# A nanobody against acyl carrier protein, one mutation at a time

The starting design was a 123-residue nanobody (VHH) set against an acyl carrier protein from Pseudomonadota.

Target sequence: METLNSVKAILGTTLHLGDRIESLTPDSQLLGAIPELDSMAVVSLITSLEEHYGFAIDDDEISADTFATLGSLVDFVDRKLAS

Starting nanobody: EVQLVESGGGLVQAGGSLRLFCAASGFTFSRRNMAWLRQAPGKRREWVATISSRGSTNYADSVKDRFTISRDNAKNTVSLQMNSLKPEDTAIYFCARYVGIFDPRDVDNYAYWGQGTQVTVSS

Residues are numbered sequentially along each chain, not by an antibody scheme. The nanobody straddled two chemically different surfaces. CDR1 and CDR2 faced an acidic one: binder Arg32 formed salt bridges with target Glu50 and Asp59, while binder Arg31, Asn33, Ser53 and Arg54 lined the target's run of Asp58, Asp59 and Asp60. CDR3 covered a more hydrophobic surface, with Val99, Ile101 and Phe102 gathered around target Val42, and Ala111 and Tyr112 against target Val43. Binder Arg97 reached both surfaces.

All the structures and binding effects described here came from computation, and none was measured. Each variant carried one mutation in the nanobody and was compared with the incumbent, the best design up to that point.

## 1. R32K

The verdict on R32K, in CDR1, was essentially unchanged predicted binding. Besides its salt bridges to target Glu50 and Asp59, the arginine had made a hydrogen bond to the backbone of target Ile57. Lysine lost those bonds and simply rested against Asp59. That this cost so little suggests that a long, positive side chain near the acidic patch mattered more than the exact pairing. The starting design remained the incumbent.

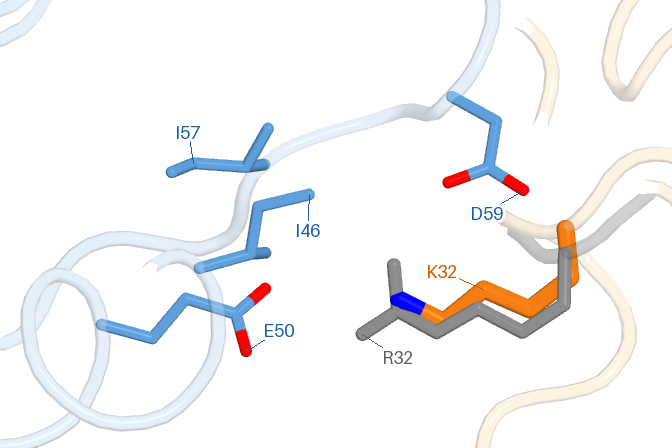
R32K, with the old side chain in gray, the new one in orange, and target Ile46, Glu50, Ile57 and Asp59 in blue. These views use one predicted model apiece and draw its polar contacts as dashes; a bond that most other predictions lack is treated as absent in the text.

## 2. N33S

Binding to the target after N33S was predicted to improve. This CDR1 position kept its backbone hydrogen bond to target Asp59, but the serine no longer pressed against that residue as the asparagine had. With no new contact to credit, one possible reading is that the smaller side chain eased crowding around the aspartate. Ser33 was carried forward in the new incumbent.

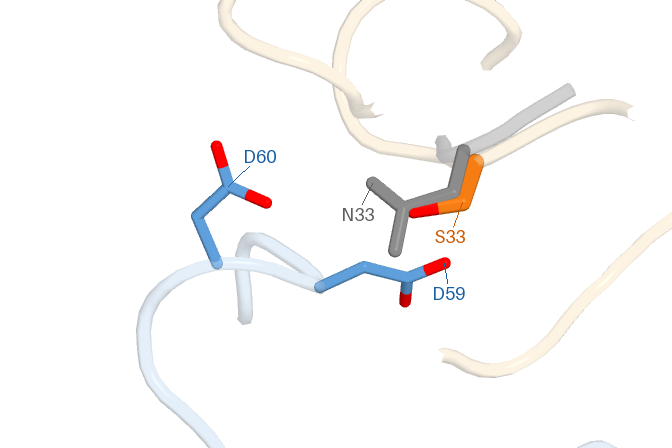
N33S beside target Asp59 and Asp60.

## 3. S56D

The modeled interface after S56D was about as stable as before. Neither serine nor aspartate at this CDR2 position made a lasting contact with the target, so the added negative charge probably lay too far from the acidic patch to matter. The mutation was not kept.

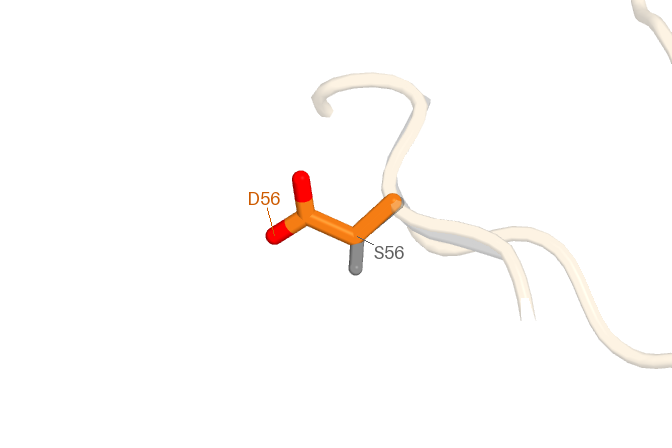
S56D, with no target residue near enough to be drawn.

## 4. S30H

When S30H was modeled, the complex was largely unaffected. Ser30, in CDR1, only grazed target Asp58, and histidine did the same. At the rim of the interface, the larger ring apparently found nothing to grip or collide with. The incumbent kept its serine.

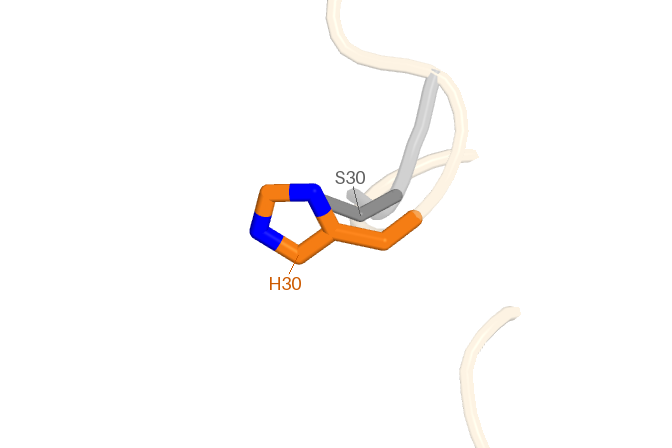
S30H, with no target residue within drawing range.

## 5. Y110F

For Y110F, the computed verdict was little change in binding. Both rings at this CDR3 position made only glancing contact with target Ser39. The mutation removed just the tyrosine hydroxyl, which seems to have contributed little to the interface. Tyr110 stayed.

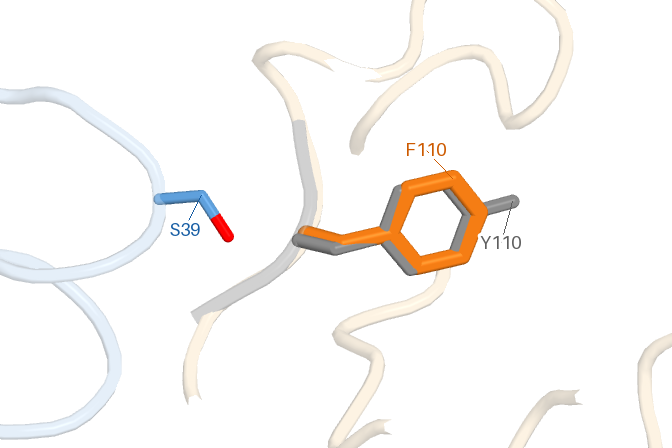
Y110F near target Ser39.

## 6. F102P

Predicted binding after F102P was sharply reduced. The phenylalanine in CDR3 had lain against target Leu31, Asp38, Ser39 and Val42, and with proline the nanobody could no longer be placed reliably on the target. Proline both removes a broad aromatic surface and restricts the backbone, so lost packing, a distorted loop or both could have been responsible. Phe102 was retained.

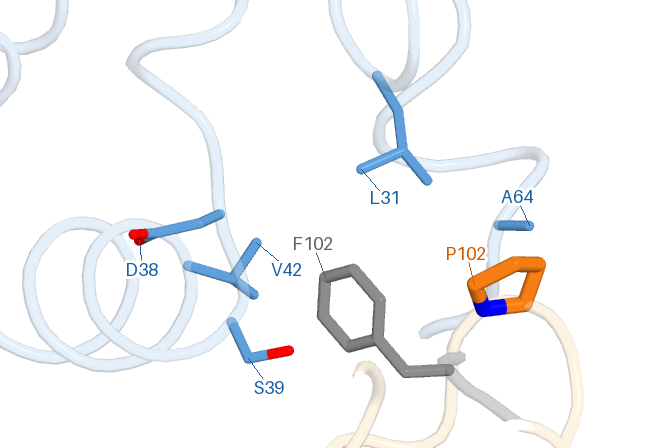
F102P with target Leu31, Asp38, Ser39, Val42 and Ala64.

## 7. R97V

The interface after R97V was predicted to be less stable. From the base of CDR3, Arg97 had leaned on target Val43 and formed a salt bridge with target Asp59, whereas valine made no persistent contact.

The nearby hydrogen bonds also shifted. Binder Ser33 exchanged its backbone bond to Asp59 for a side-chain one, and the backbone of binder Gly100 gained a bond to the same aspartate. Meanwhile, binder Ser53 and the Arg54 backbone lost their bonds to target Asp60. A short, neutral side chain apparently could not stand in for arginine, and the variant was dropped.

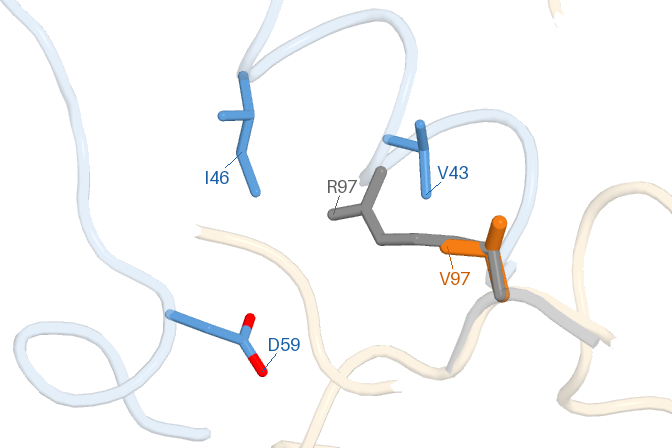
R97V with target Val43, Ile46 and Asp59.

## 8. R32T

When R32T was modeled, the complex was destabilized. Threonine gave up the salt bridges to target Glu50 and Asp59 and the hydrogen bond to the target's Ile57 backbone, and it only brushed Asp59. Lysine had lost the same bonds without penalty, so the likely difference is that threonine also lacked the reach and the positive charge. Arg32 stayed.

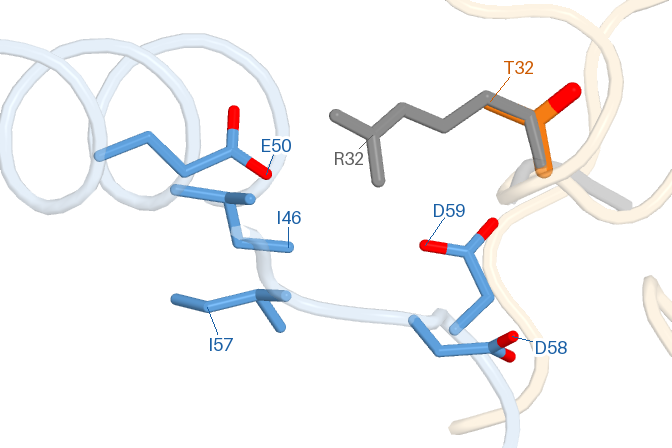
R32T with target Ile46, Glu50, Ile57, Asp58 and Asp59.

## 9. R97L

The verdict on R97L was weaker predicted binding. Like valine, leucine failed to keep hold of target Val43 and Asp59. Binder Ser33 again switched its hydrogen bond to Asp59 from backbone to side chain, and the backbone of binder Gly100 again gained one. Binder Arg54 lost its backbone bond to target Asp60, and this time binder Arg32 lost its salt bridge to Asp59 too. Extra hydrophobic length seemed no substitute for arginine's reach and charge, and the incumbent stood.

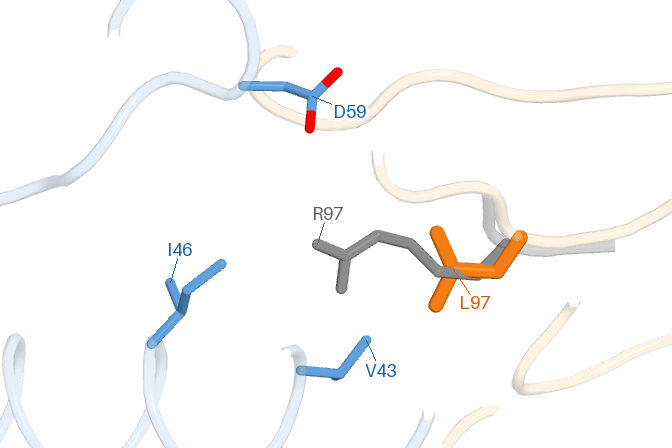
R97L with target Val43, Ile46 and Asp59.

## 10. S53D

Binding after S53D was computed to be about the same. Ser53, in CDR2, had made hydrogen bonds to target Asp58 and Asp60. The new aspartate brought a like charge close to both, but it also settled against Asp60 and made a hydrogen bond to its backbone. Elsewhere, binder Arg31 gained a salt bridge to Asp58, and binder Arg54 lost its backbone bond to Asp60. The gains may have offset the repulsion, but the mutation was not adopted.

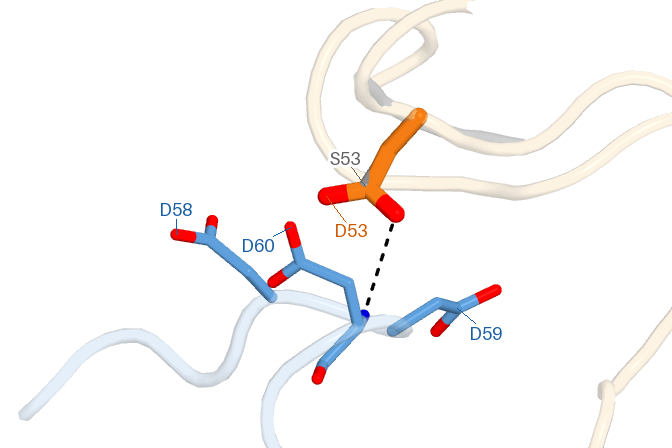
S53D beside target Asp58, Asp59 and Asp60.

## 11. R32W

The interface after R32W was predicted to be far less stable. No trustworthy binding arrangement emerged, so there were no new contacts to compare with arginine's bonds to target Glu50, Asp59 and Ile57. A bulky, uncharged indole probably fitted poorly in an acidic site that had accepted flexible, positive side chains. The incumbent kept Arg32.

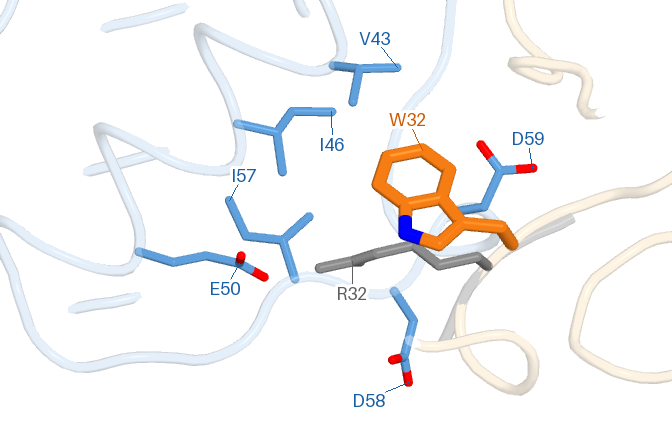
R32W with target Val43, Ile46, Glu50, Ile57, Asp58 and Asp59.

## 12. S53R

Modeling S53R gave a destabilized complex. In place of serine's hydrogen bonds, arginine lay against target Asp58 and Asp60 and formed salt bridges with both, and binder Arg31 also gained a salt bridge to Asp58. However, neighboring binder Arg54 lost both its backbone hydrogen bond and its packing with Asp60.

The new arginine may have displaced the existing one, although the contacts do not fully explain the result. Adding complementary charge was not enough here, and Ser53 was retained.

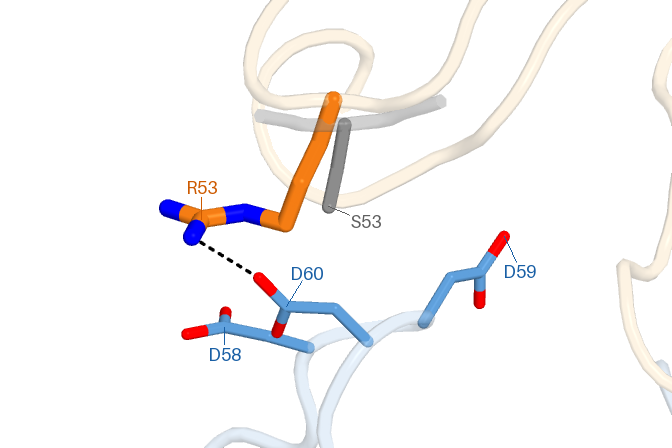
S53R beside target Asp58, Asp59 and Asp60.

## 13. S53N

The computed verdict on S53N was no appreciable change in binding. Asparagine traded serine's hydrogen bonds to target Asp58 and Asp60 for contact with Asp60 and a bond to its backbone. As with S53D, binder Arg31 gained a salt bridge to Asp58, and binder Arg54 lost its backbone bond to Asp60. The similar behavior of amide and acid suggests that negative charge here counted for little. The incumbent was unchanged.

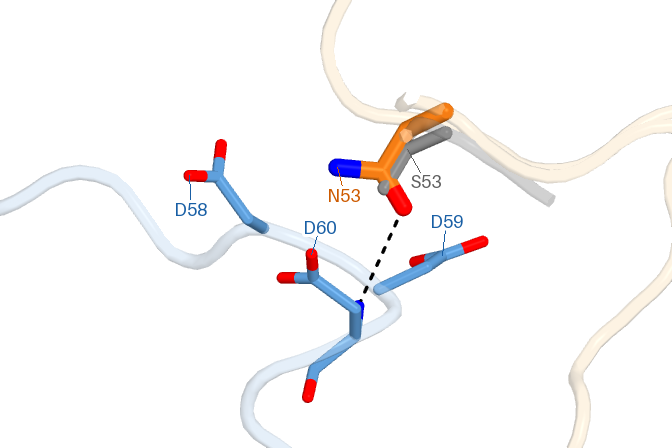
S53N beside target Asp58, Asp59 and Asp60.

## 14. A111K

Binding to the target after A111K was predicted to weaken. Lysine at this CDR3 position touched target Met40 and Val43 just as alanine had, and binder Asn109 gained packing against target Ser39, so the contacts alone do not explain the decline. Holding a charged, flexible side chain against a hydrophobic surface may have carried a cost in desolvation. The lysine was not kept.

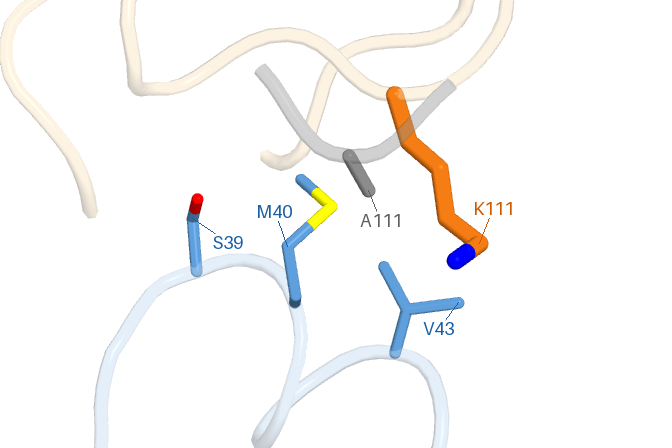
A111K with target Ser39, Met40 and Val43.

## 15. I101Q

The modeled interface after I101Q was less stable. Ile101, in CDR3, had nestled among target Val42, Ser63, Ala64 and Phe67, whereas glutamine touched only target Ile62 and Ser63.

Its neighbors in the binder adjusted: Val99 picked up target Val42, and Phe102 gained target Ala64 while leaving Asp38 and Ser39. Farther off, binder Arg31 lost its packing against target Asp58. The polar amide was presumably a poor match for this hydrophobic patch, and Ile101 stayed.

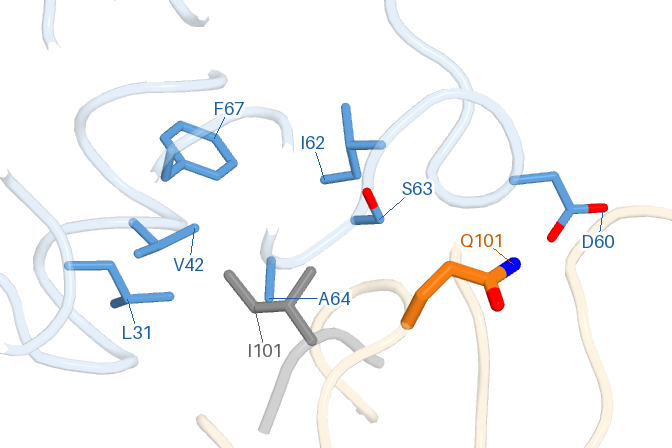
I101Q with target Leu31, Val42, Asp60, Ile62, Ser63, Ala64 and Phe67.

## 16. A111P

When A111P was modeled, the complex was stabilized. Alanine had touched target Met40 and Val43, while proline sat against target Ser39 and Met40. Binder Arg97 lost its contact with Val43. Unlike lysine, proline offered this helical surface a compact, nonpolar ring, and it may also have steadied the end of CDR3. Pro111 joined Ser33 in the new incumbent.

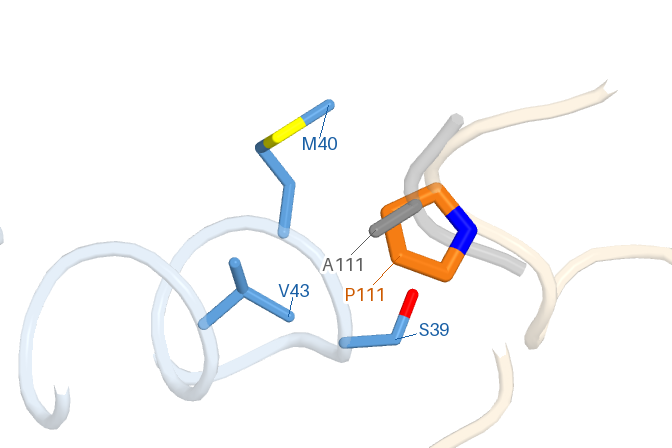
A111P with target Ser39, Met40 and Val43.

## 17. G100P

The verdict on G100P was a large improvement in predicted binding. The CDR3 glycine had made no lasting contact in the incumbent, whereas proline rested against target Asp59. Binder Arg54 gained a salt bridge to target Asp60, and binder Val99 reached target Ser39. Binder Arg97 recovered its contact with target Val43 but gave up its salt bridge to Asp59, which was evidently dispensable in this setting.

Replacing the most flexible residue with the most constrained may have held the loop in its binding shape, just ahead of binder Ile101 and Phe102. That effect could not be separated from the new contacts. Pro100 was carried forward.

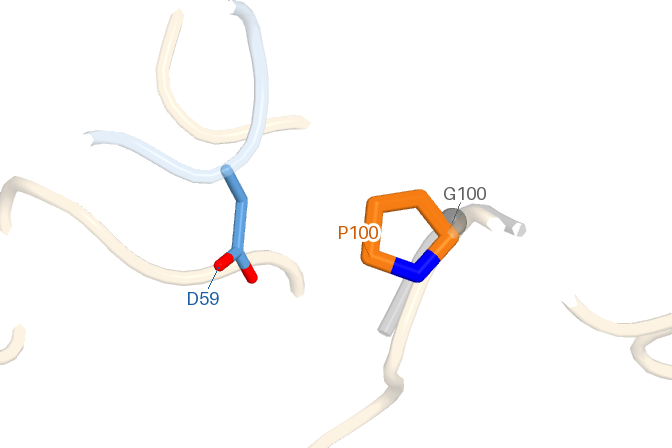
G100P beside target Asp59.

## 18. S53M

Predicted binding after S53M was essentially unchanged. In this incumbent, Ser53 made a hydrogen bond only to target Asp58. Methionine replaced it with packing along target Asp58 and Asp60, and binder Arg31 once more gained a salt bridge to Asp58. The exchange appeared to be roughly even, and the serine stayed.

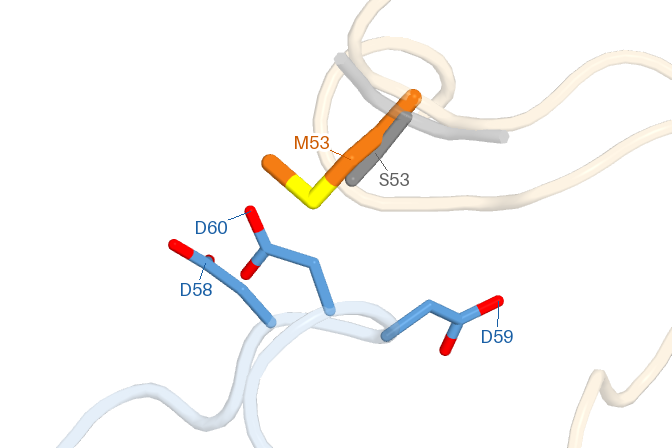
S53M beside target Asp58, Asp59 and Asp60.

## The final design

The best design combined N33S, A111P and G100P. It was predicted to bind far better than the starting nanobody, and its interface was modeled with confidence.

Final nanobody: EVQLVESGGGLVQAGGSLRLFCAASGFTFSRRSMAWLRQAPGKRREWVATISSRGSTNYADSVKDRFTISRDNAKNTVSLQMNSLKPEDTAIYFCARYVPIFDPRDVDNYPYWGQGTQVTVSS

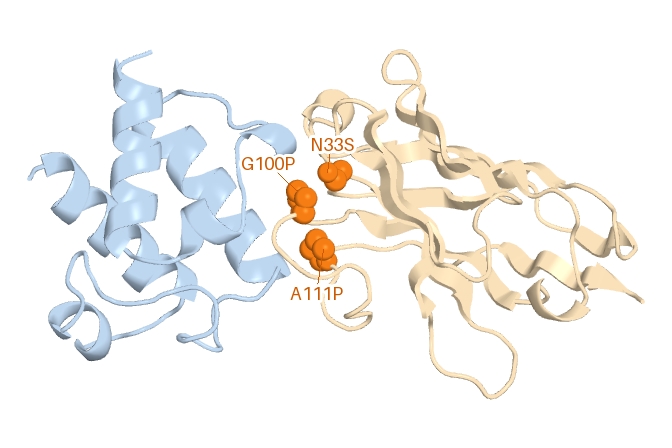
The whole final complex, with the target in pale blue, the binder in pale orange, and the side chains changed by N33S, G100P and A111P as orange spheres.

## What this target wants from a binder

On the hydrophobic surface, the predictions favored nonpolar side chains on a constrained CDR3. In the final design, binder Ile101 contacted target Leu31, Val42, Ile62, Ser63, Ala64 and Phe67, while binder Phe102 covered target Leu31, Asp38, Ser39 and Val42. Binder Pro111 lay over target Ser39, Met40 and Val43, and binder Asn109, which was never varied, hydrogen-bonded to Ser39. The value of proline depended on its place: it helped at binder positions 100 and 111, where it replaced small residues, and did great harm in place of Phe102.

On the acidic surface, the predictions favored a long, positive side chain at binder position 32, facing target Glu50 and Asp59, with a small serine beside it at 33. They also preferred arginine at 97 to valine or leucine, although that comparison preceded the prolines and the final design lacked its salt bridge. Binder position 53 tolerated several chemistries without gain, and the mutations tried at peripheral positions 30, 56 and 110 made little difference.

The predictions argued against threonine or tryptophan at binder position 32, glutamine at 101 and lysine at 111. They also disfavored arginine at 53, despite its salt bridges. Every predicted gain against this acidic target came from a small, uncharged residue that seemed to improve the fit or steady a loop.